A binder for this site must cover small nonpolar side chains and backbone along the target's strands while accommodating nearby lysines and loops rich in tyrosines and acidic residues. The target is an OB-fold nucleic acid binding protein (tRNA/helicase-type) from Methanohalobium, and the binder is a nanobody.

Target sequence: MAFSLALISYSLFSIDDESGYVVGNVTAVNEKGDKFAVTIEDAEGYYEDEIGNQAGFGVENFTIVETEIVMGKKLKVTYTEIDGKVSAIRIEKYGN

Starting nanobody: QVQLVETGGGLVQAGGSLRLSCAASGSSISDYDMGWFRQAPGKEREFVATIESVFGITYYADSVKGRFTISRDNGKNMVYLQMHSLKPEDTAIYYCAADEGFGYKKEEGYDYWGQGTQVTVSS

Computed backbone of the complex, before any changes:
């Protein structure tokens, strides 16, 4: 019944809970600044067949934002997808 | 709160073109992700295309890429599916769908549905 934080990524998830990531450069940010899009350079999971297309994300109260989201910056966006609904959970700078 | 009505279906010969329209009422679609799905007789409803509300990002099923184009006109509260190079396997009832901000390729992501319009492609 007990678990370690190291196992959260392996075993606590529901059958329908999916994780993935997108790496790409920011190509759009909305006026409010709470939604953005990247051009997909690399992806795992839900977007893996969409390399070269765009992916859009919202910044929610639960989203861990580790870097500024500005035009042209290359980001790694980690997300979950549940029942067709994508949620960004971590946004970090990709690369050096 | 949004009601959707599809029009533009009909009988068309293989290789032909058809444009489906989806008229929305009750709410503006400007904040809605909009999609098209289809269901052939005896088959499950399948994803065709979606257009995202904020940036207009589009996704297509592999079976229709390069042949179908989804578009939206928020000012007219309309969504369109332009279909080219139609094949007999495109024969289906086509449904317009809407979701407030988060719909994508899965029908579970859409809360509002039209009643559908029949497209029949003869060989």
């Amino acid at each position: 019944m007990a678990f370690s934080l190291a196992l959260i990524s392996y075993s606590l998830f529901s059958i329908d809970d999916e994780s993935g990531y997108v790496v790409g450069n920011v190509t759009a940010v909305n006026e409010k600044g709470d939604k953005f899009a990247v051009t997909i350079e690399d992806a795992e999971g839900y977007y893996e067949d969409e390399i070269g297309n765009q992916a859009g994300f919202g910044v929610e109260n639960f989203t861990i934002v580790e870097t500024e989201i500005v035009m042209g910056k290359k980001l790694k966006v980690t997300y979950t997808e549940i029942d067709g609904k994508v949620s960004a959970i971590r946004i970090e700078k990709y690369g050096n | 709160q949004v009601q959707l009505v599809e029009t533009g279906g009909g009988l068309v010969q293989a290789g032909g073109s058809l444009r489906l329209s989806c008229a929305a009422s009750g709410s503006s679609i400007s904040d809605y992700d909009m999609g098209w799905f289809r269901q052939a007789p005896g088959k499950e409803r399948e994803f065709v295309a979606t257009i995202e509300s904020v940036f207009g990002i589009t996704y297509y099923a592999d079976s229709v890429k390069g042949r179908f184009t989804i578009s939206r006109d928020n000012g007219k509260n309309m969504v369109y599916l332009q279909m080219h190079s139609l094949k007999p396997e495109d024969t289906a009832i086509y449904y317009c769908a809407a979701d407030e901000g988060f719909g994508y390729k899965k029908e579970e992501g859409y809360d509002y549905w039209g009643q559908g319009t029949q497209v029949t492609v003869s060989s």

All structures and binding outcomes here are computed predictions, not laboratory measurements. Numbering is sequential along each chain and follows no antibody scheme. Each variant carries substitutions in the binder and is compared with the template, the best design so far.

## Lysine at 57

Changing I to K at position 57 ranks far lower than the starting design. This CDR2 isoleucine rests against target Q54 and A55, whereas the lysine variant cannot be placed reliably. Partly burying a charge there may be costly.

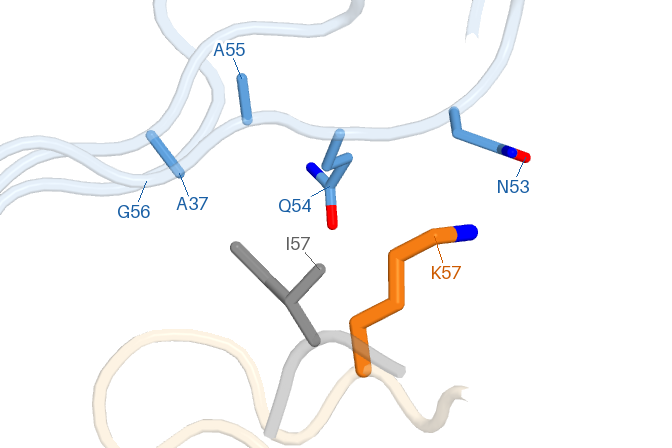
I to K at position 57 near target Q54 and A55, with the old side chain gray, the new one orange and target residues blue. Each close-up shows one of several predicted models, with close polar atoms joined by dashes; the text counts only contacts that most of the models share.

## Histidine at 102

With F to H at position 102, in CDR3, the ranking is about the same. Phenylalanine only grazes target E60, G84, K85 and V86. Histidine lies against V86 and forms a backbone-to-backbone hydrogen bond with it, but this brings no clear benefit and is not kept.

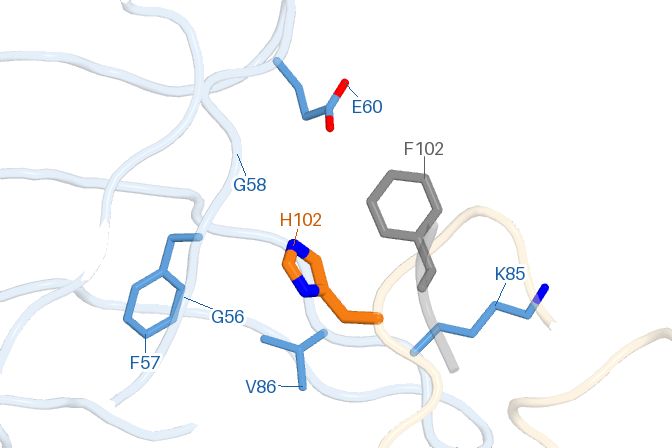
F to H at position 102, with target E60, K85 and V86.

## Tyrosine at 55, phenylalanine at 103

Combining F to Y at position 55 with G to F at position 103 is strongly disfavored by the calculation. Binder F55, in CDR2, covers target A28, V29, N30, K35, F36 and A37, while G103 in CDR3 brushes target G84. The variant has no dependable binding mode. The added hydroxyl, the new bulk in CDR3 or both could be responsible.

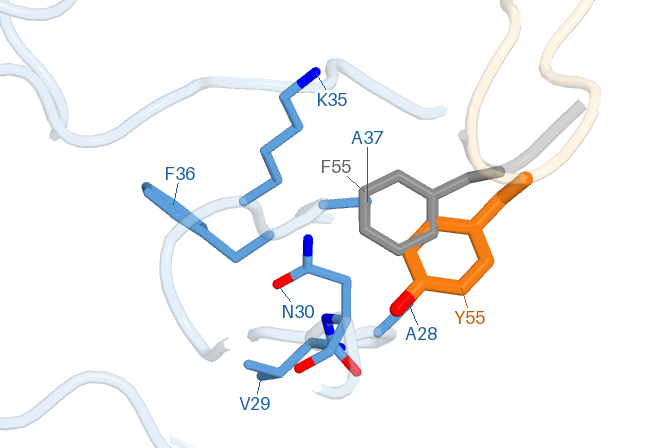
F to Y at position 55, overlaid on the template's pose beside target A28, V29 and F36.

## Methionine at 57

The variant with I to M at position 57 is far inferior by the score. Methionine retains target Q54 and A55 and also reaches A37. However, binder T58 loses its backbone hydrogen bond to target N53, and binder Y59 trades contact with target E50 for Q54. A longer, unbranched side chain may disturb how CDR2 sits.

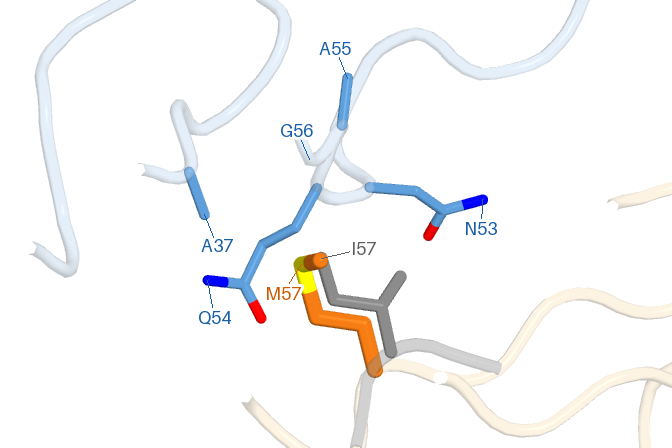
I to M at position 57, with target A37, N53, Q54 and A55.

## Proline at 57

Substituting I to P at position 57 ranks far lower. The isoleucine's fit against target Q54 and A55 gives way to an uncertain placement. Proline restricts the backbone and removes its amide hydrogen, which may distort CDR2.

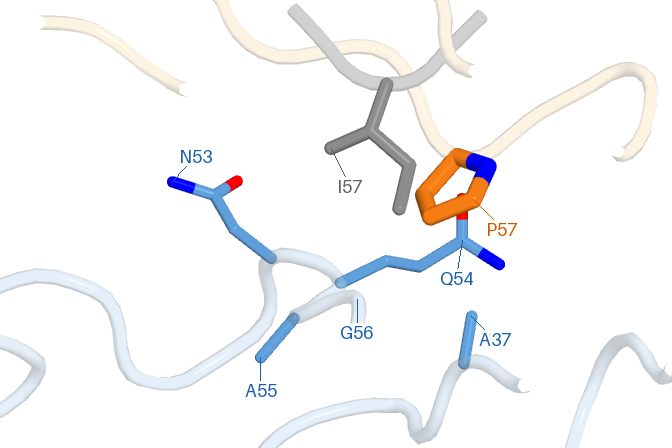
I to P at position 57, beside target Q54 and A55.

## Tryptophan at 102

The calculation is about indifferent to F to W at position 102. The larger ring exchanges glancing contacts for a seat on target K35, G56, F57 and G58, and binder Y104 pairs its backbone with target V86. Possibly offsetting this, binder T58 and K105 lose their polar links to target N53, Y46 and E50, and binder E108 approaches the like-charged target E81. The template stays.

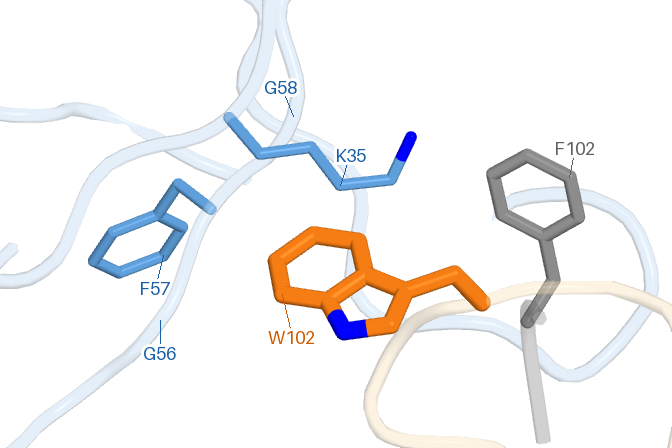
F to W at position 102, with the old binder overlaid on the new pose near target K35, G56, F57 and G58.

## Glycine at 59, phenylalanine at 104

Together, Y to G at position 59 and Y to F at position 104 rank about level with the template and are not kept. In CDR2, glycine gives up contact with target Y47 and E50 and a hydrogen bond to the Q54 backbone. In CDR3, F104 keeps target Y46 but leaves Y47 for V86, where the backbones hydrogen-bond. Binder T58 and K105 also lose polar links, though new CDR3 contacts with target G56, G84 and K85 may compensate.

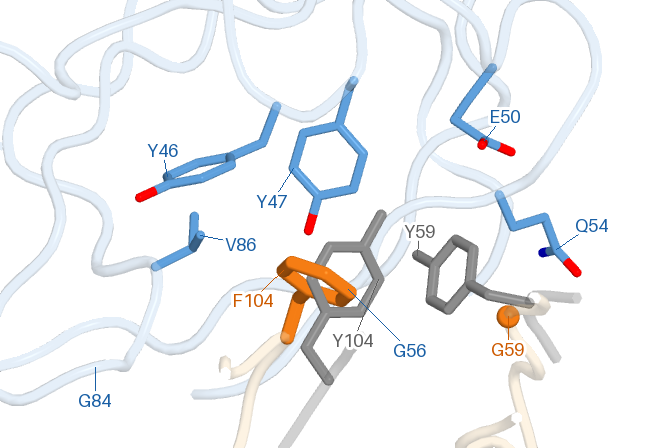
Y to G at position 59 and Y to F at position 104, with target Y46, Y47, E50 and V86.

## Leucine at 55, tryptophan at 99

Pairing F to L at position 55 with D to W at position 99 is far inferior by the score. One removes the ring covering the target patch around V29 and F36, and the other removes a CDR3 salt bridge to target K85. No reliable complex emerges, and this variant cannot separate the two effects.

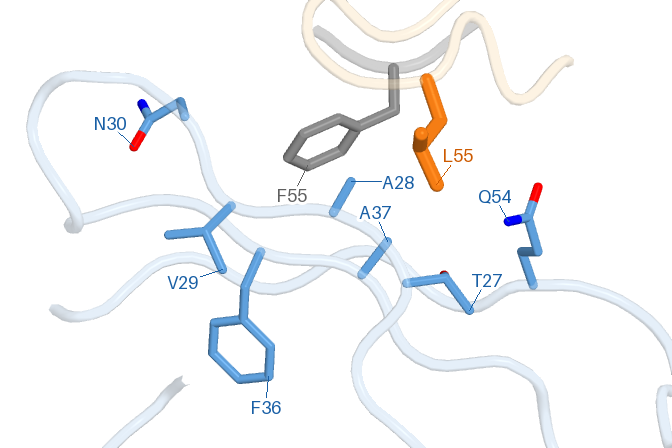
F to L at position 55, near target A28, V29, F36 and A37.

## Glutamine at 59, serine at 104

The ranking hardly moves with Y to Q at position 59 and Y to S at position 104. Glutamine only skims target Y46, Y47 and E50. Serine leaves the target tyrosines and hydrogen-bonds to the backbone of target G84, while binder T58 loses its bond to target N53. Both rings appear replaceable, at least together, but the template retains them.

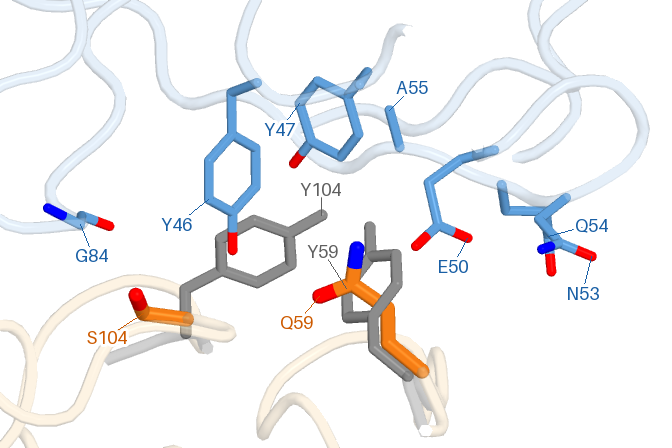
Y to Q at position 59 and Y to S at position 104, with target Y46, Y47, E50 and G84.

## Histidine at 55

The calculation strongly disfavors F to H at position 55. Where phenylalanine spans the target patch around V29 and A37, histidine yields no trustworthy placement. Its smaller, more polar ring probably suits this largely nonpolar surface poorly.

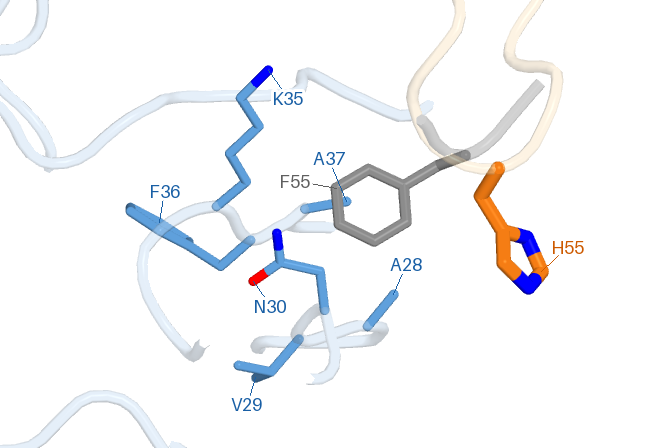
F to H at position 55, overlaid on the template's pose beside target V29, F36 and A37.

## Leucine at 101, aspartate at 107

A variant with G to L at position 101 and E to D at position 107 ranks higher and becomes the template. Neither original CDR3 residue touches the target steadily. L101 now lies against target K85 and hydrogen-bonds to it through the backbone, while D107 sits near the like-charged target E81.

Elsewhere, binder F102 gains target G56, binder Y104 pairs backbones with target V86, and binder K105 exchanges its links to target Y46 and E50 for contact with G84. Binder K106 loses its salt bridge to target E81. A better overall fit along target G84 to V86 may explain the gain, but neither substitution can be credited alone.

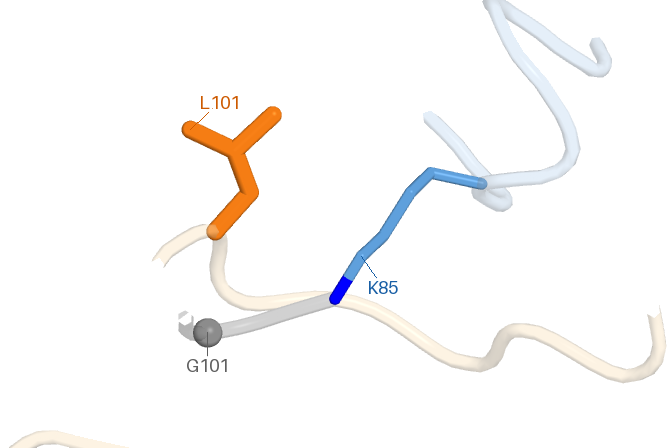
G to L at position 101, beside target K85.

## Alanine at 109

On this template, G to A at position 109 ranks far lower. The CDR3 glycine now has no lasting target contact, whereas alanine meets target G84 and K85. Binder L101 stops resting against K85, binder Y104 loses its backbone bond to target V86, and binder I57 loses target A55. The added methyl may push the loop out of position.

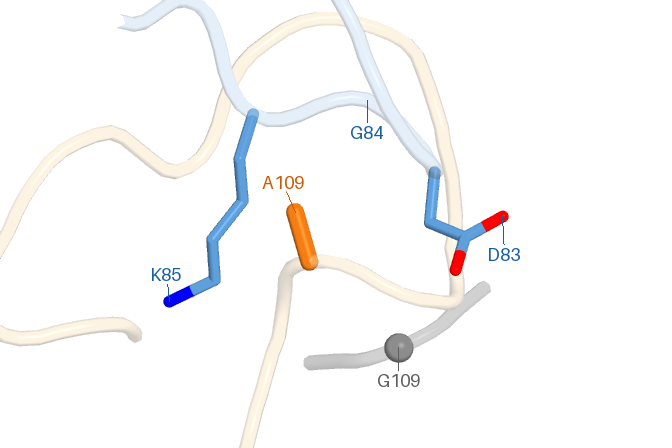
G to A at position 109, with target D83, G84 and K85.

## Aspartate at 52

The substitution E to D at position 52 is superior by the score and is carried forward. It shortens a CDR2 side chain while preserving its charge. Neither residue touches the target consistently, so the contacts do not explain the gain.

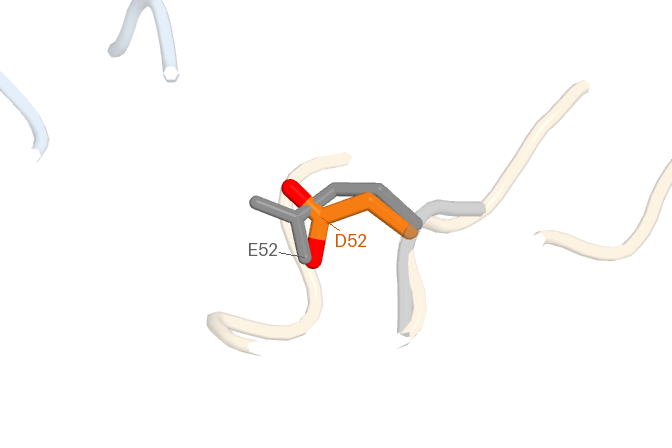
E to D at position 52, with no target residue close enough to draw.

## Leucine at 102

Changing F to L at position 102 is strongly disfavored by the calculation. In the current template the ring lies on target K35, G56 and F57, and with leucine the complex becomes uncertain. Since histidine and tryptophan are tolerated in the starting design, a flat ring may be what this surface needs.

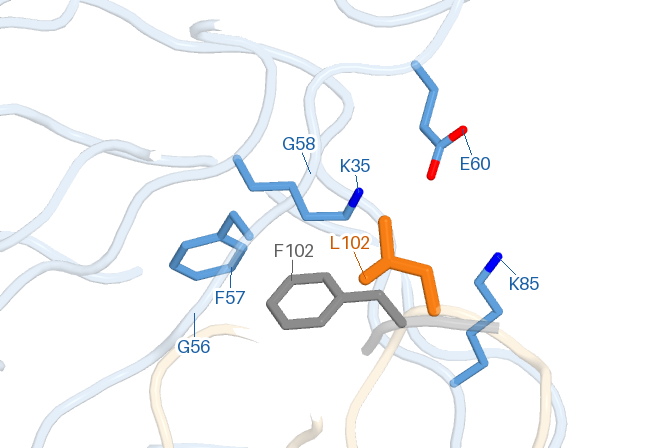
F to L at position 102, near target K35, G56 and F57.

## Valine at 34, glycine at 101

With M to V at position 34 and L to G at position 101, the variant ranks about the same and is not adopted. Position 34, in CDR1, makes no steady contact either way. Glycine only brushes target K85, giving up leucine's closer contact and hydrogen bond. Leucine therefore seems dispensable here, unless valine compensates.

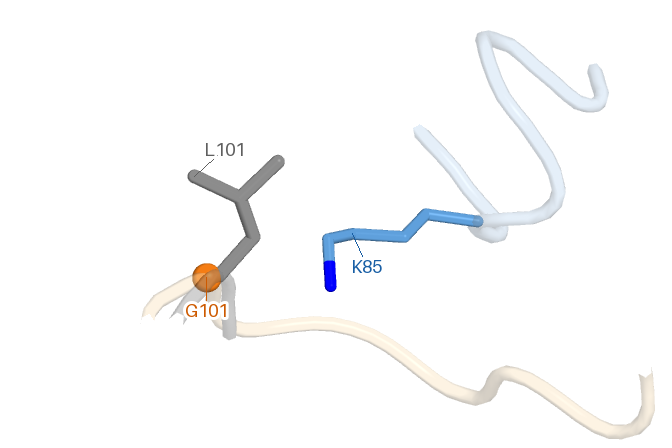
L to G at position 101, beside target K85.

## Glutamate at 59, histidine at 107

Combining Y to E at position 59 with D to H at position 107 is far inferior by the score. Glutamate loses the tyrosine's hold on target Y47, E50 and Q54, merely grazing Y46 and Y47. Histidine removes the like-charge pairing with target E81 and meets G84. Binder I57, T58 and Y104 also lose contacts. Because variants with glycine or glutamine at 59 are tolerated, repulsion from target E50 is plausible, although histidine may contribute.

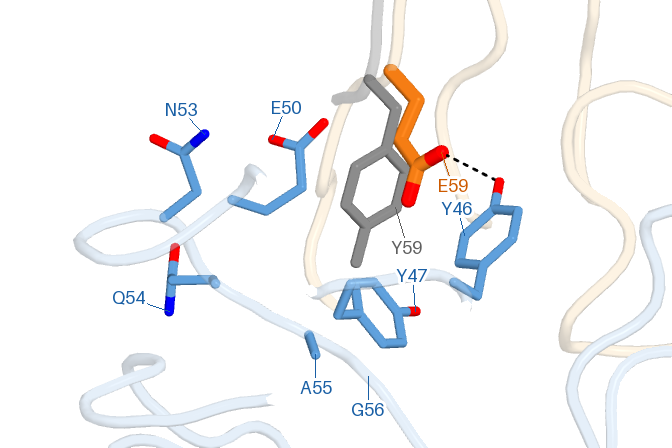
Y to E at position 59, with target Y46, Y47, E50 and Q54.

## Leucine at 55

On its own, F to L at position 55 ranks far lower. Phenylalanine covers target A28, V29, K35, F36 and A37, but the leucine variant finds no convincing placement. Hydrophobicity alone seems insufficient without the broad, flat ring.

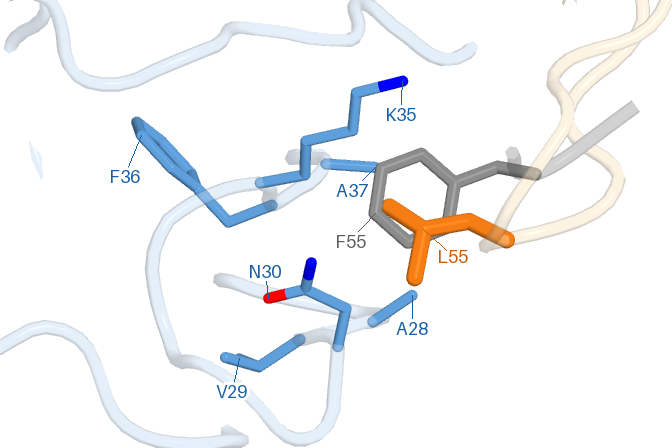
F to L at position 55, with target A28, V29, K35, F36 and A37.

## Tyrosine at 105

The calculation heavily disfavors K to Y at position 105. The CDR3 lysine lies along target G84 and K85, whereas tyrosine turns to target Y46 and Y47. Binder Y104 gains target K85 but loses Y47 and V86, including the backbone bond. The new ring may displace its neighbor.

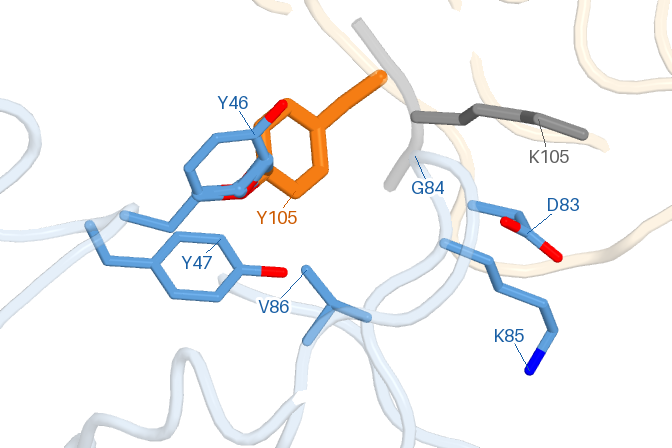
K to Y at position 105, with target Y46, Y47, G84 and K85.

## What the target favors

The best design carries E to D at position 52, G to L at position 101 and E to D at position 107. It ranks far higher than the start, and its interface is predicted with confidence.

Final sequence: QVQLVETGGGLVQAGGSLRLSCAASGSSISDYDMGWFRQAPGKEREFVATIDSVFGITYYADSVKGRFTISRDNGKNMVYLQMHSLKPEDTAIYYCAADELFGYKKDEGYDYWGQGTQVTVSS

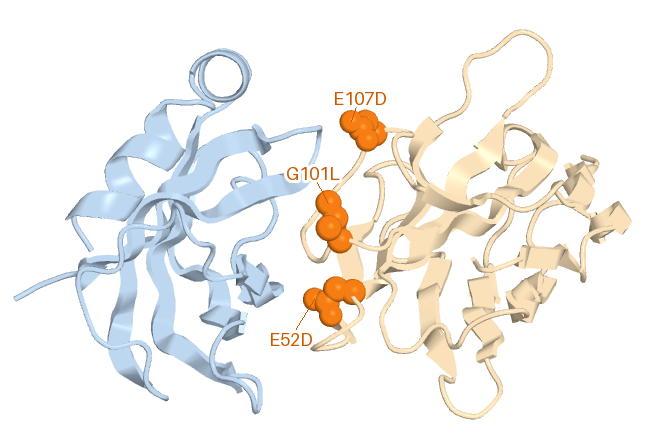
The final complex, with the target pale blue, the binder pale orange and side chains that differ from the start as orange spheres.

The predictions favor two nonpolar anchors in the binder's CDR2: phenylalanine at 55 on the target patch around V29 and F36, and isoleucine at 57 against target Q54 and A55. In CDR3 they favor an aromatic ring at 102 and a loop that follows target G84 to V86. There, binder D99 forms a salt bridge to target K85, binder K105 lies alongside, and binder positions 101, 103 and 104 supply backbone hydrogen bonds. Aspartate is preferred over glutamate at 52, for no evident contact reason.

The binder's tyrosines at 59 and 104 appear more negotiable. The predictions argue against replacing F55 or I57, and against leucine at 102, tyrosine at 105 or even a methyl at 109. Less certainly, they also argue against an acid at 59, next to target E50.